User: I have a nanobody designed against a transposase IS200-like domain-containing protein from Cytophagia.

Target sequence: MDEDFPEHHYIGFFTATVLRWKNLLSPEKYKNLIIKSLDFLVTKKRAKIYGFVIMPNHIHILWKIQPPHKLKEVQRDFLKFTAQKISQDLKKYHPEVLSFFKVKTSDRKYQFWQKQSRNALYDSREVIEQKLDYIHNNPFQGKWMLANSLDEYLYSSYRFYEYDDDTYNFLSHYMEVFE

Starting design: EVQLVESGGGLVQPGGSLRLSCAASGFKLYAQNMYWVRQAPGKGLEWVATIKHFRDRKYYVDSVKGRFTISRDNAKKSLYLQMNSLRAEDTAVYYCARVNRRGFDFPFVDDDGMYRGQGTLVTVSS

Predicted structure:
């Protein structure tokens, strides 16, 4: 059958980057918008989410798209919805910031996400574990020092795995895919 | 309906070995951090070992490092503690445990926020 979609069987590592690498997501309200959008995807059974991090200028999500939904549609809808909500808030409270996101396209005045997001599918437990380590350490790599410790950076799945913290009750454990 | 049932305790001479088992039901063992704690006669609860659900990372109190090994078998829904080179000070009731979803680890070895079984007695004596 030609209806077997690999995104329904394998965990995807999704990366979206803010246009021109701007630190648009530094305010907690925008990180919370992203978190609410993740919760919505799970509540509507569009995706299961196994891990995430929200950085000032990009996000990483480990997810598996749920039938009958398709990866391209979930991805597009997520990016569109978050962009619309951020645009609404910027217009109302931070209109000076909007100019950094002006674009010359046929159908949009503003763009917040880079056009090229990435989603790579993985079928290996070890690779998924490596990606989880990578995203949980992201707030402390290179120039970043977003909190005093890994367990104090609230905008990732680190505490779910390290401490069984249920603050983000929409998270699922990646091992459910493997056994 | 979470249930944890410990077994495998008994009387053993110093230097001996025991393997404790914990049968787990009512939750997904593979998705929970699991613990062994113990209570020596007349003393409070002491954390012994942890196995974390991420990569099965294992941690031990200093007094048992190199002697005890925590493990789990997700297919059998069981947690284990292999205890080697036992000493008199290891005498205690041993409990397997999980903590509630408030995200505290190690420092909360009291009953608040902990699910544990009835325990299994280990006596190390000549």
């Amino acid at each position: 059958m030609d209806e077997d979609f690999p995104e329904h069987h394998y965990i995807g590592f999704f990366t979206a980057t803010v246009l021109r690498w701007k630190n648009l997501l530094s305010p907690e309200k925008y990180k919370n918008l992203i978190i609410k959008s993740l919760d919505f995807l799970v509540t509507k059974k569009r995706a299961k989410i196994y891990g995430f991090v929200i950085m000032p200028n990009h996000i990483h999500i480990l997810w598996k798209i749920q039938p009958p939904h398709k990866l391209k549609e979930v991805q597009r809808d997520f990016l569109k919805f978050t962009a619309q909500k951020i645009s609404q808030d910027l217009k109302k409270y931070h209109p000076e910031v909007l100019s950094f996101f002006k674009v010359k396209t046929s159908d949009r005045k503003y763009q917040f996400w880079q056009k090229q997001s990435r989603n790579a599918l993985y079928d290996s437990r070890e690779v998924i574990e490596q990606k989880l380590d990578y995203i949980h350490n992201n707030p402390f790599q290179g120039k970043w020092m977003l909190a005093n410790s890994l367990d104090e950076y609230l905008y990732s799945s680190y505490r779910f795995y390290e401490y069984d913290d249920d603050t983000y009750n929409f998270l699922s454990h990646y091992m459910e895919v493997f056994e | 309906e979470v249930q944890l049932v410990e077994s495998g305790g008994g009387l053993v001479q110093p230097g001996g070995s025991l393997r404790l088992s914990c049968a787990a039901s009512g939750f997904k063992l593979y998705a929970q951090n699991m613990y062994w704690v113990r209570q020596a006669p007349g003393k409070g609860l002491e954390w012994v070992a942890t196995i974390k659900h991420f990569r099965d990372r294992k941690y031990y109190v200093d007094s048992v490092k190199g002697r005890f090994t925590i493990s789990r078998d997700n297919a059998k829904k069981s947690l284990y503690l292999q205890m080697n080179s036992l000493r008199a000070e290891d005498t205690a009731v041993y409990y397997c445990a999980r903590v509630n979803r408030r995200g505290f680890d190690f420092p909360f070895v009291d009953d608040d926020g902990m699910y544990r079984g009835q325990g299994t007695l280990v006596t190390v004596s000549s």

How does the binder sit on the target?

Model: It covers a largely acidic patch of helices and loops. Numbering here runs sequentially along each chain, without an antibody scheme. In the binder's CDR2, Phe54 rests against target Glu129, Leu132, Asp133, Tyr161 and Tyr174. Around it, binder Lys52, Arg55 and Arg57 form salt bridges, and binder His53 lies against target Tyr161 and His173. CDR1 meets target Glu162, Asp164 and the stretch around Met175, while CDR3 reaches target Tyr163 and Asp166.

All structures and binding changes discussed here are computed predictions, not laboratory measurements.

User: In which direction does Lys52→Tyr with Gly103→Ile push binding?

Model: Downward, according to the prediction. Binder Lys52 forms a salt bridge with target Glu162 and hydrogen-bonds to its backbone, while binder Gly103 only grazes target Arg159. The variant has no reliable pose from which to read new contacts. Losing the positive charge is a plausible cost, as is adding bulk at 103, but this trial cannot separate them. Neither mutation is kept.

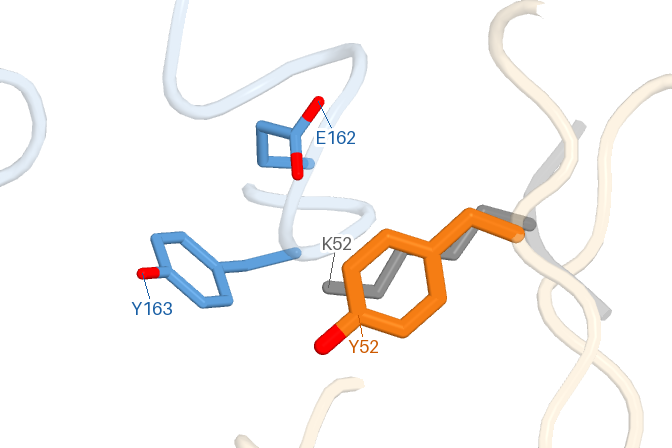
Lys52→Tyr is shown with the old side chain in gray, the new one in orange, and target Glu162 and Tyr163 in blue. These views use one predicted model apiece and draw its polar contacts as dashes; some don't hold up in repeat predictions, and the text doesn't count them.

User: Evaluate Asp56→Phe: better binder, worse binder, or equivalent?

Model: A worse binder is predicted, so Asp56 stays. This CDR2 residue has no persistent contact with the target, and the variant cannot be placed with confidence. The contacts do not explain the decline.

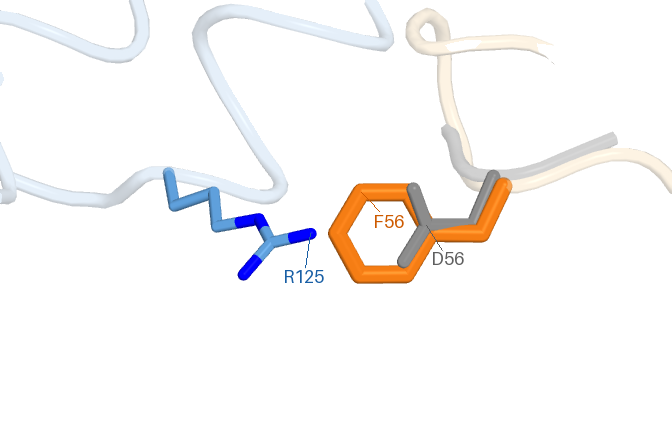
Binder Asp56→Phe is shown with target Arg125.

User: Does Phe54→Tyr with Arg101→Phe make the binder stick better?

Model: No, predicted binding gets worse, and both are dropped. Tyrosine adds a hydroxyl to a ring that sits against target Leu132, Tyr161 and Tyr174, where it may lack room or a partner. The other mutation removes a positive CDR3 side chain from beside target Asp166. Either could be responsible, and the variant's placement is too uncertain to say more.

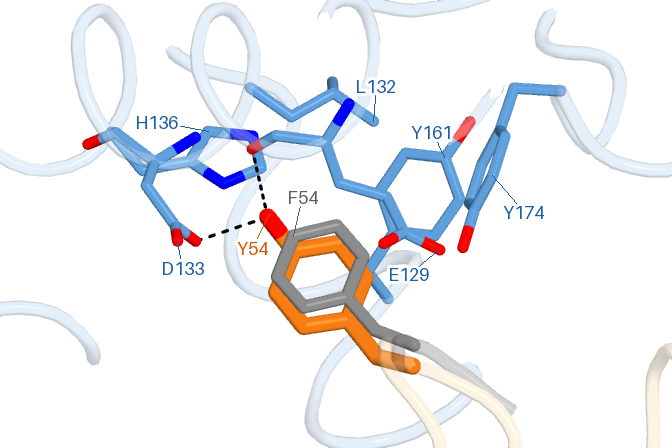
Binder Phe54→Tyr is shown among target Glu129, Leu132, Asp133, His136, Tyr161 and Tyr174.

User: If we introduce Phe54→Trp, should we expect the binder to improve?

Model: No, expect a decline. Here the mutation at 54 stands alone, and it leaves no dependable pose. Tryptophan is still aromatic, so the likely inference is that its larger ring system fits poorly where phenylalanine nestles against target Leu132 and the neighboring tyrosines. Phe54 stays.

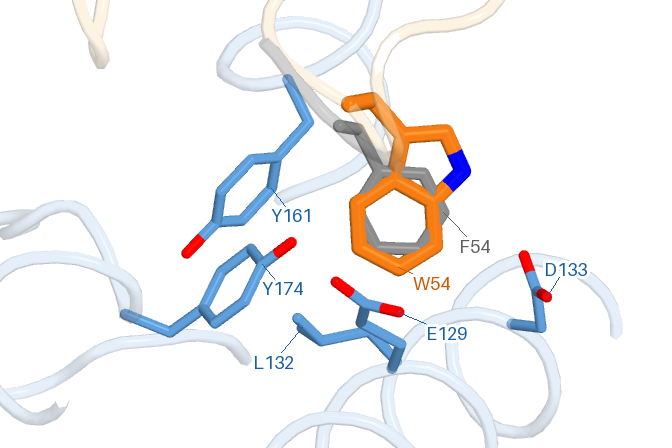
Binder Phe54→Trp is shown among target Glu129, Leu132, Asp133, Tyr161 and Tyr174.

User: Which way does Phe54→Ile with Arg101→Leu push binding?

Model: Predicted binding goes down, and neither is kept. Isoleucine is hydrophobic but lacks the flat ring that Phe54 lays against the target, and leucine cannot offer target Asp166 a positive charge. No trustworthy pose emerges. Every replacement of Phe54 so far is consistent with a site that prefers its shape, though only the tryptophan trial isolates that position.

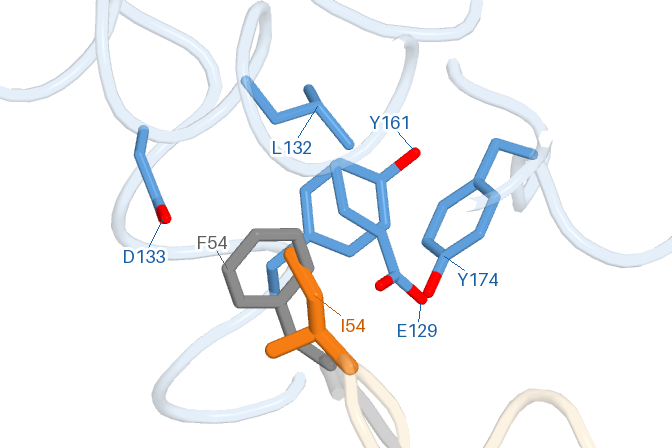
Binder Phe54→Ile is shown among target Glu129, Leu132, Asp133, Tyr161 and Tyr174.

User: Evaluate Tyr30→Pro with Ala31→Leu: better, worse, or equivalent?

Model: Worse in the prediction, so CDR1 stays as it is. Binder Tyr30 lies across target His173, Met175 and Glu176, and binder Ala31 also touches that histidine. Proline removes a broad ring and restricts the backbone, while leucine needs more room than alanine. Either might disturb the fit, but the new contacts cannot be modelled reliably.

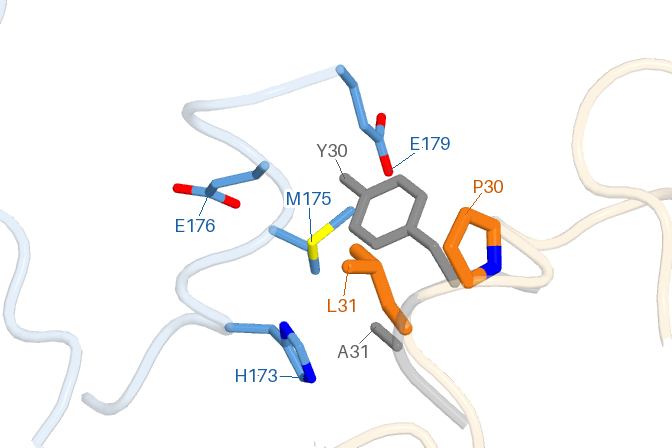
Binder Tyr30→Pro and Ala31→Leu are shown with target His173, Met175, Glu176 and Glu179.

User: Does Arg55→Tyr make the binder hold the target better?

Model: No, it weakens predicted binding and is set aside. Binder Arg55 leans on target Glu129 and forms salt bridges with it and with target Asp133. The variant finds no convincing pose. A neutral tyrosine cannot pair with those carboxylates as arginine does, which suggests that this acidic helix favors a positive partner.

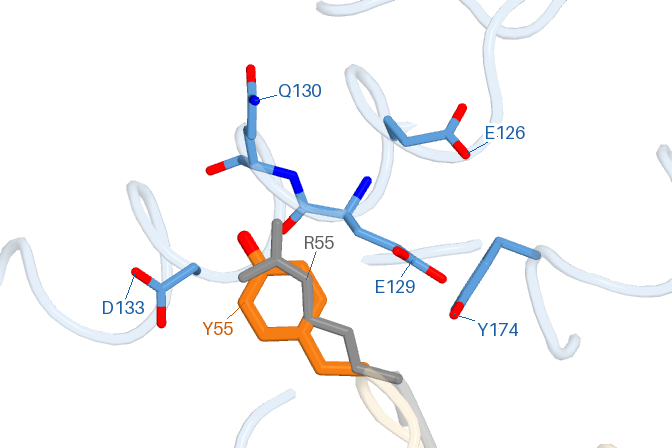
Binder Arg55→Tyr is shown with target Glu126, Glu129, Gln130, Asp133 and Tyr174.

User: If we introduce Asn33→Lys, should we expect an improvement?

Model: No, expect no meaningful change. Binder Asn33, in CDR1, hydrogen-bonds to the backbone of target Glu162, and it rests against target Asp164, bonding to it through its own backbone. Lysine exchanges these contacts for a salt bridge with Asp164, and the backbone of binder His53 gains a hydrogen bond to target His173. The gains seem to offset the losses, and the working design is still the starting one.

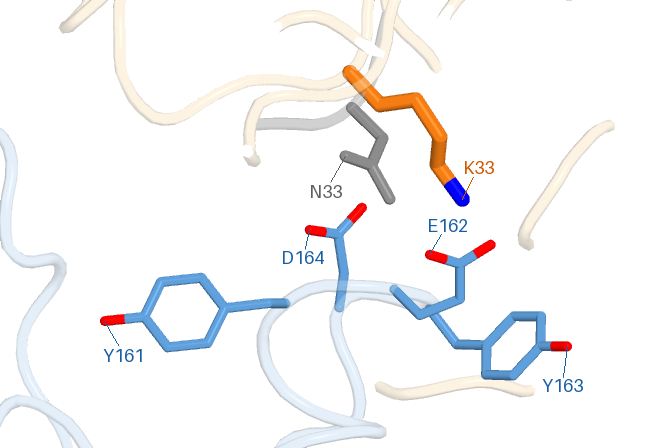
Binder Asn33→Lys is shown with target Tyr161, Glu162, Tyr163 and Asp164.

User: In which direction does Gly103→Met move binding?

Model: Downward, as computed, so Gly103 stays. This CDR3 glycine only brushes target Arg159, and the variant's pose is uncertain, so contacts offer little explanation. The loop may need glycine's small size or flexibility, which would also fit the earlier trial that included isoleucine here.

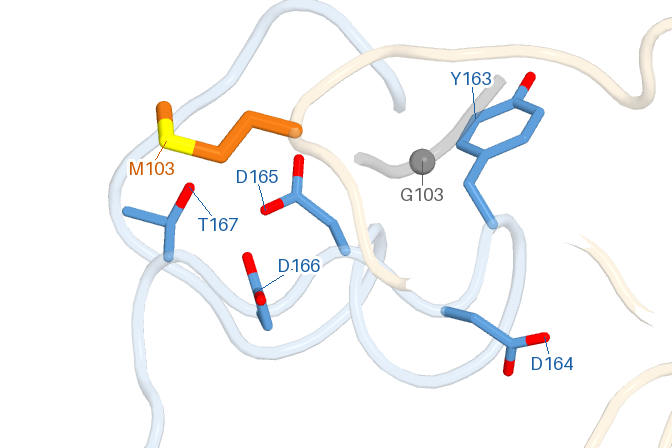
Binder Gly103→Met is laid onto the earlier design's pose, with target Tyr163, Asp164, Asp165, Asp166 and Thr167.

User: Evaluate Gln32→Arg: better binder, worse binder, or equivalent?

Model: A better binder, by the prediction. Binder Gln32, in CDR1, hardly reaches target Asp164, whereas arginine forms a salt bridge with it. The longer, positive side chain appears to turn a marginal position into a useful contact with this acidic loop. Unlike lysine at 33, it does so without replacing a residue that already makes hydrogen bonds. Arg32 joins the working design.

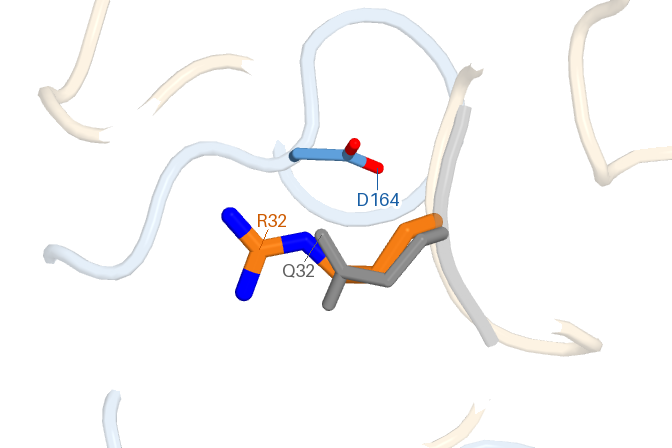
Binder Gln32→Arg is shown with target Asp164.

User: Does His53→Ser with Arg102→Pro make that design stick better?

Model: Yes, predicted binding improves greatly. Binder His53 lies against target Tyr161 and His173, with hydrogen bonds to target Asp164, His173 and the Tyr161 backbone. Serine keeps only the packing and hydrogen bond with His173. In CDR3, Arg102 gives up a hydrogen bond to target Thr167, and proline just skims target Asp165 and Asp166.

The gains appear nearby: binder Asn33 now hydrogen-bonds to the backbone of target Tyr161, and the backbone of binder Arg55 bonds to target Tyr174. A smaller residue at 53 may let the loops settle closer, and proline may steady CDR3, but neither mutation can be credited alone. Both join Arg32 in the working design.

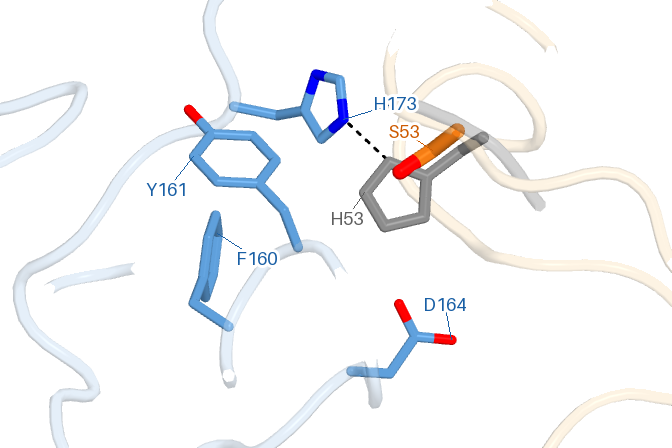
Binder His53→Ser is shown with target Phe160, Tyr161, Asp164 and His173.

User: If we introduce Ser53→Ile, should we expect the binder to improve?

Model: No, a decline is expected. Isoleucine still touches target His173 but loses serine's hydrogen bond to it, while its backbone bonds to target Arg125. Binder Arg55 loses its salt bridge with target Glu129, and its backbone hydrogen bond switches from target Tyr174 to Glu129. The branched, nonpolar side chain seems to shift CDR2, so Ser53 stays.

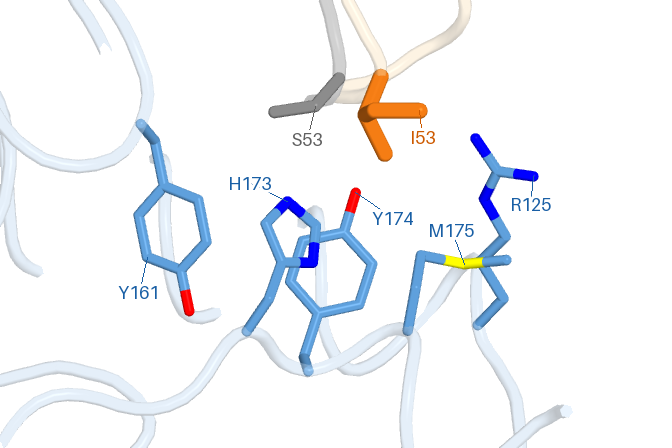
Binder Ser53→Ile is shown with target Arg125, Tyr161, His173, Tyr174 and Met175.

User: Which way does Ser53→Gln push binding?

Model: Sharply downward in the prediction. Serine engages only target His173, whereas glutamine also touches target Tyr161 and hydrogen-bonds to target Asp164 and the Phe160 backbone. Binder Tyr30 gains contact with His173 too. Yet the hydrogen bonds from binder Asn33 to the target Tyr161 backbone and from the binder Arg55 backbone to target Tyr174 disappear.

That Tyr174 bond is missing with histidine, isoleucine and glutamine alike, suggesting that a larger residue at 53 makes its contacts at its neighbors' expense. The working design keeps serine.

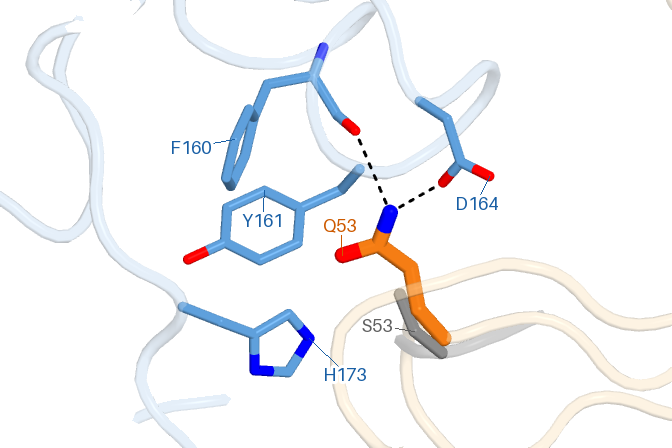
Binder Ser53→Gln is shown with target Phe160, Tyr161, Asp164 and His173.

User: Evaluate Phe104→Pro: better, worse, or equivalent?

Model: Equivalent, as modelled. Binder Phe104, in CDR3, has no lasting contact with the target. Proline lightly brushes target Arg159 and Tyr163, while binder Asp105 stops resting on that tyrosine. These small shifts apparently matter little, and the mutation is not carried forward.

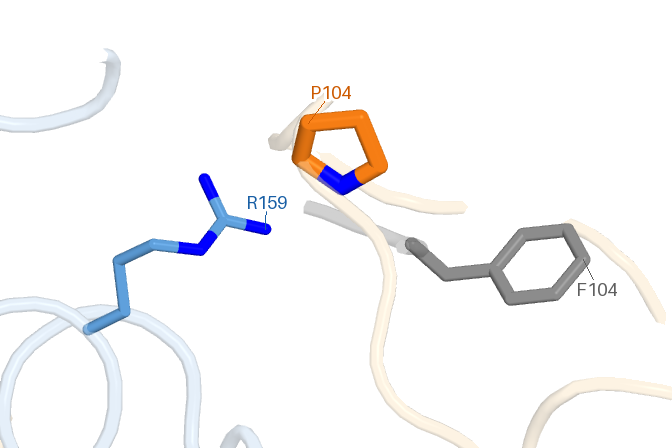
Binder Phe104→Pro is shown with target Arg159, with the old binder laid onto the new pose.

User: Does Phe104→Pro together with Phe108→Arg make the binder stick better?

Model: No, predicted binding stays roughly where it is. Neither CDR3 position holds a steady contact before or after, and binder Asp105 again loses its packing against target Tyr163. Extra positive charge seems to offer little without an acidic partner in reach. Neither mutation is kept.

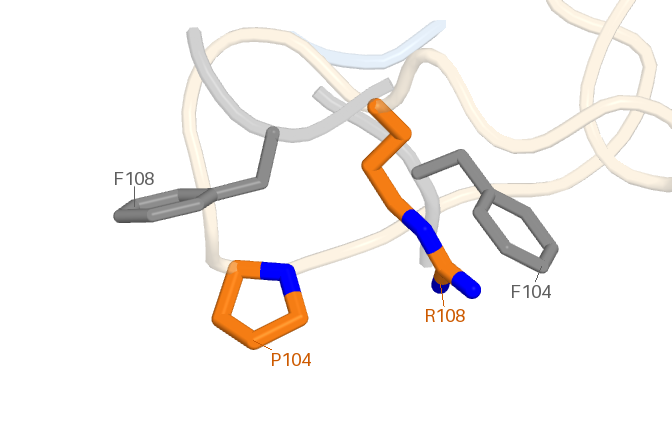
Binder Phe104→Pro and Phe108→Arg are shown with the old binder laid onto the new pose and no target residue close enough to draw.

User: Which design comes out best overall?

Model: The one carrying Gln32→Arg, His53→Ser and Arg102→Pro. It is predicted to bind far better than the start, and its interface is modelled with confidence.

Final design: EVQLVESGGGLVQPGGSLRLSCAASGFKLYARNMYWVRQAPGKGLEWVATIKSFRDRKYYVDSVKGRFTISRDNAKKSLYLQMNSLRAEDTAVYYCARVNRPGFDFPFVDDDGMYRGQGTLVTVSS

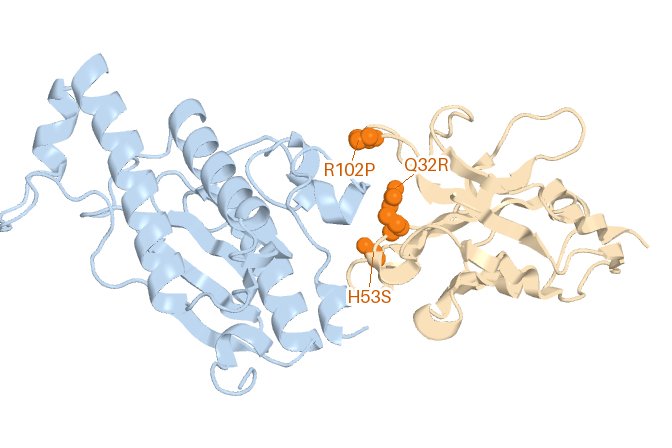
The whole final complex is shown with the target in pale blue, the binder in pale orange, and the side chains that differ from the start as orange spheres.

User: What does this target want from a binder?

Model: The predictions favor positive side chains placed where they reach the target's acids. Binder Arg32 pairs with target Asp164, binder Lys52 with target Glu162, binder Arg55 with target Glu126, Glu129 and Asp133, and binder Arg57 with that same Asp133. For packing, they favor phenylalanine at binder position 54, against target Leu132, Tyr161 and Tyr174, with binder Tyr30 over target Met175 and a small Ala31 by target His173.

They also favor a small polar residue at binder position 53, introduced here alongside Pro102, which appears to leave binder Asn33 and the Arg55 backbone free to make their hydrogen bonds. They argue against enlarging binder positions 53 or 103, reshaping Phe54, and putting aromatic residues in place of Arg55 or Asp56. Charge added out of the target's reach brings no predicted gain.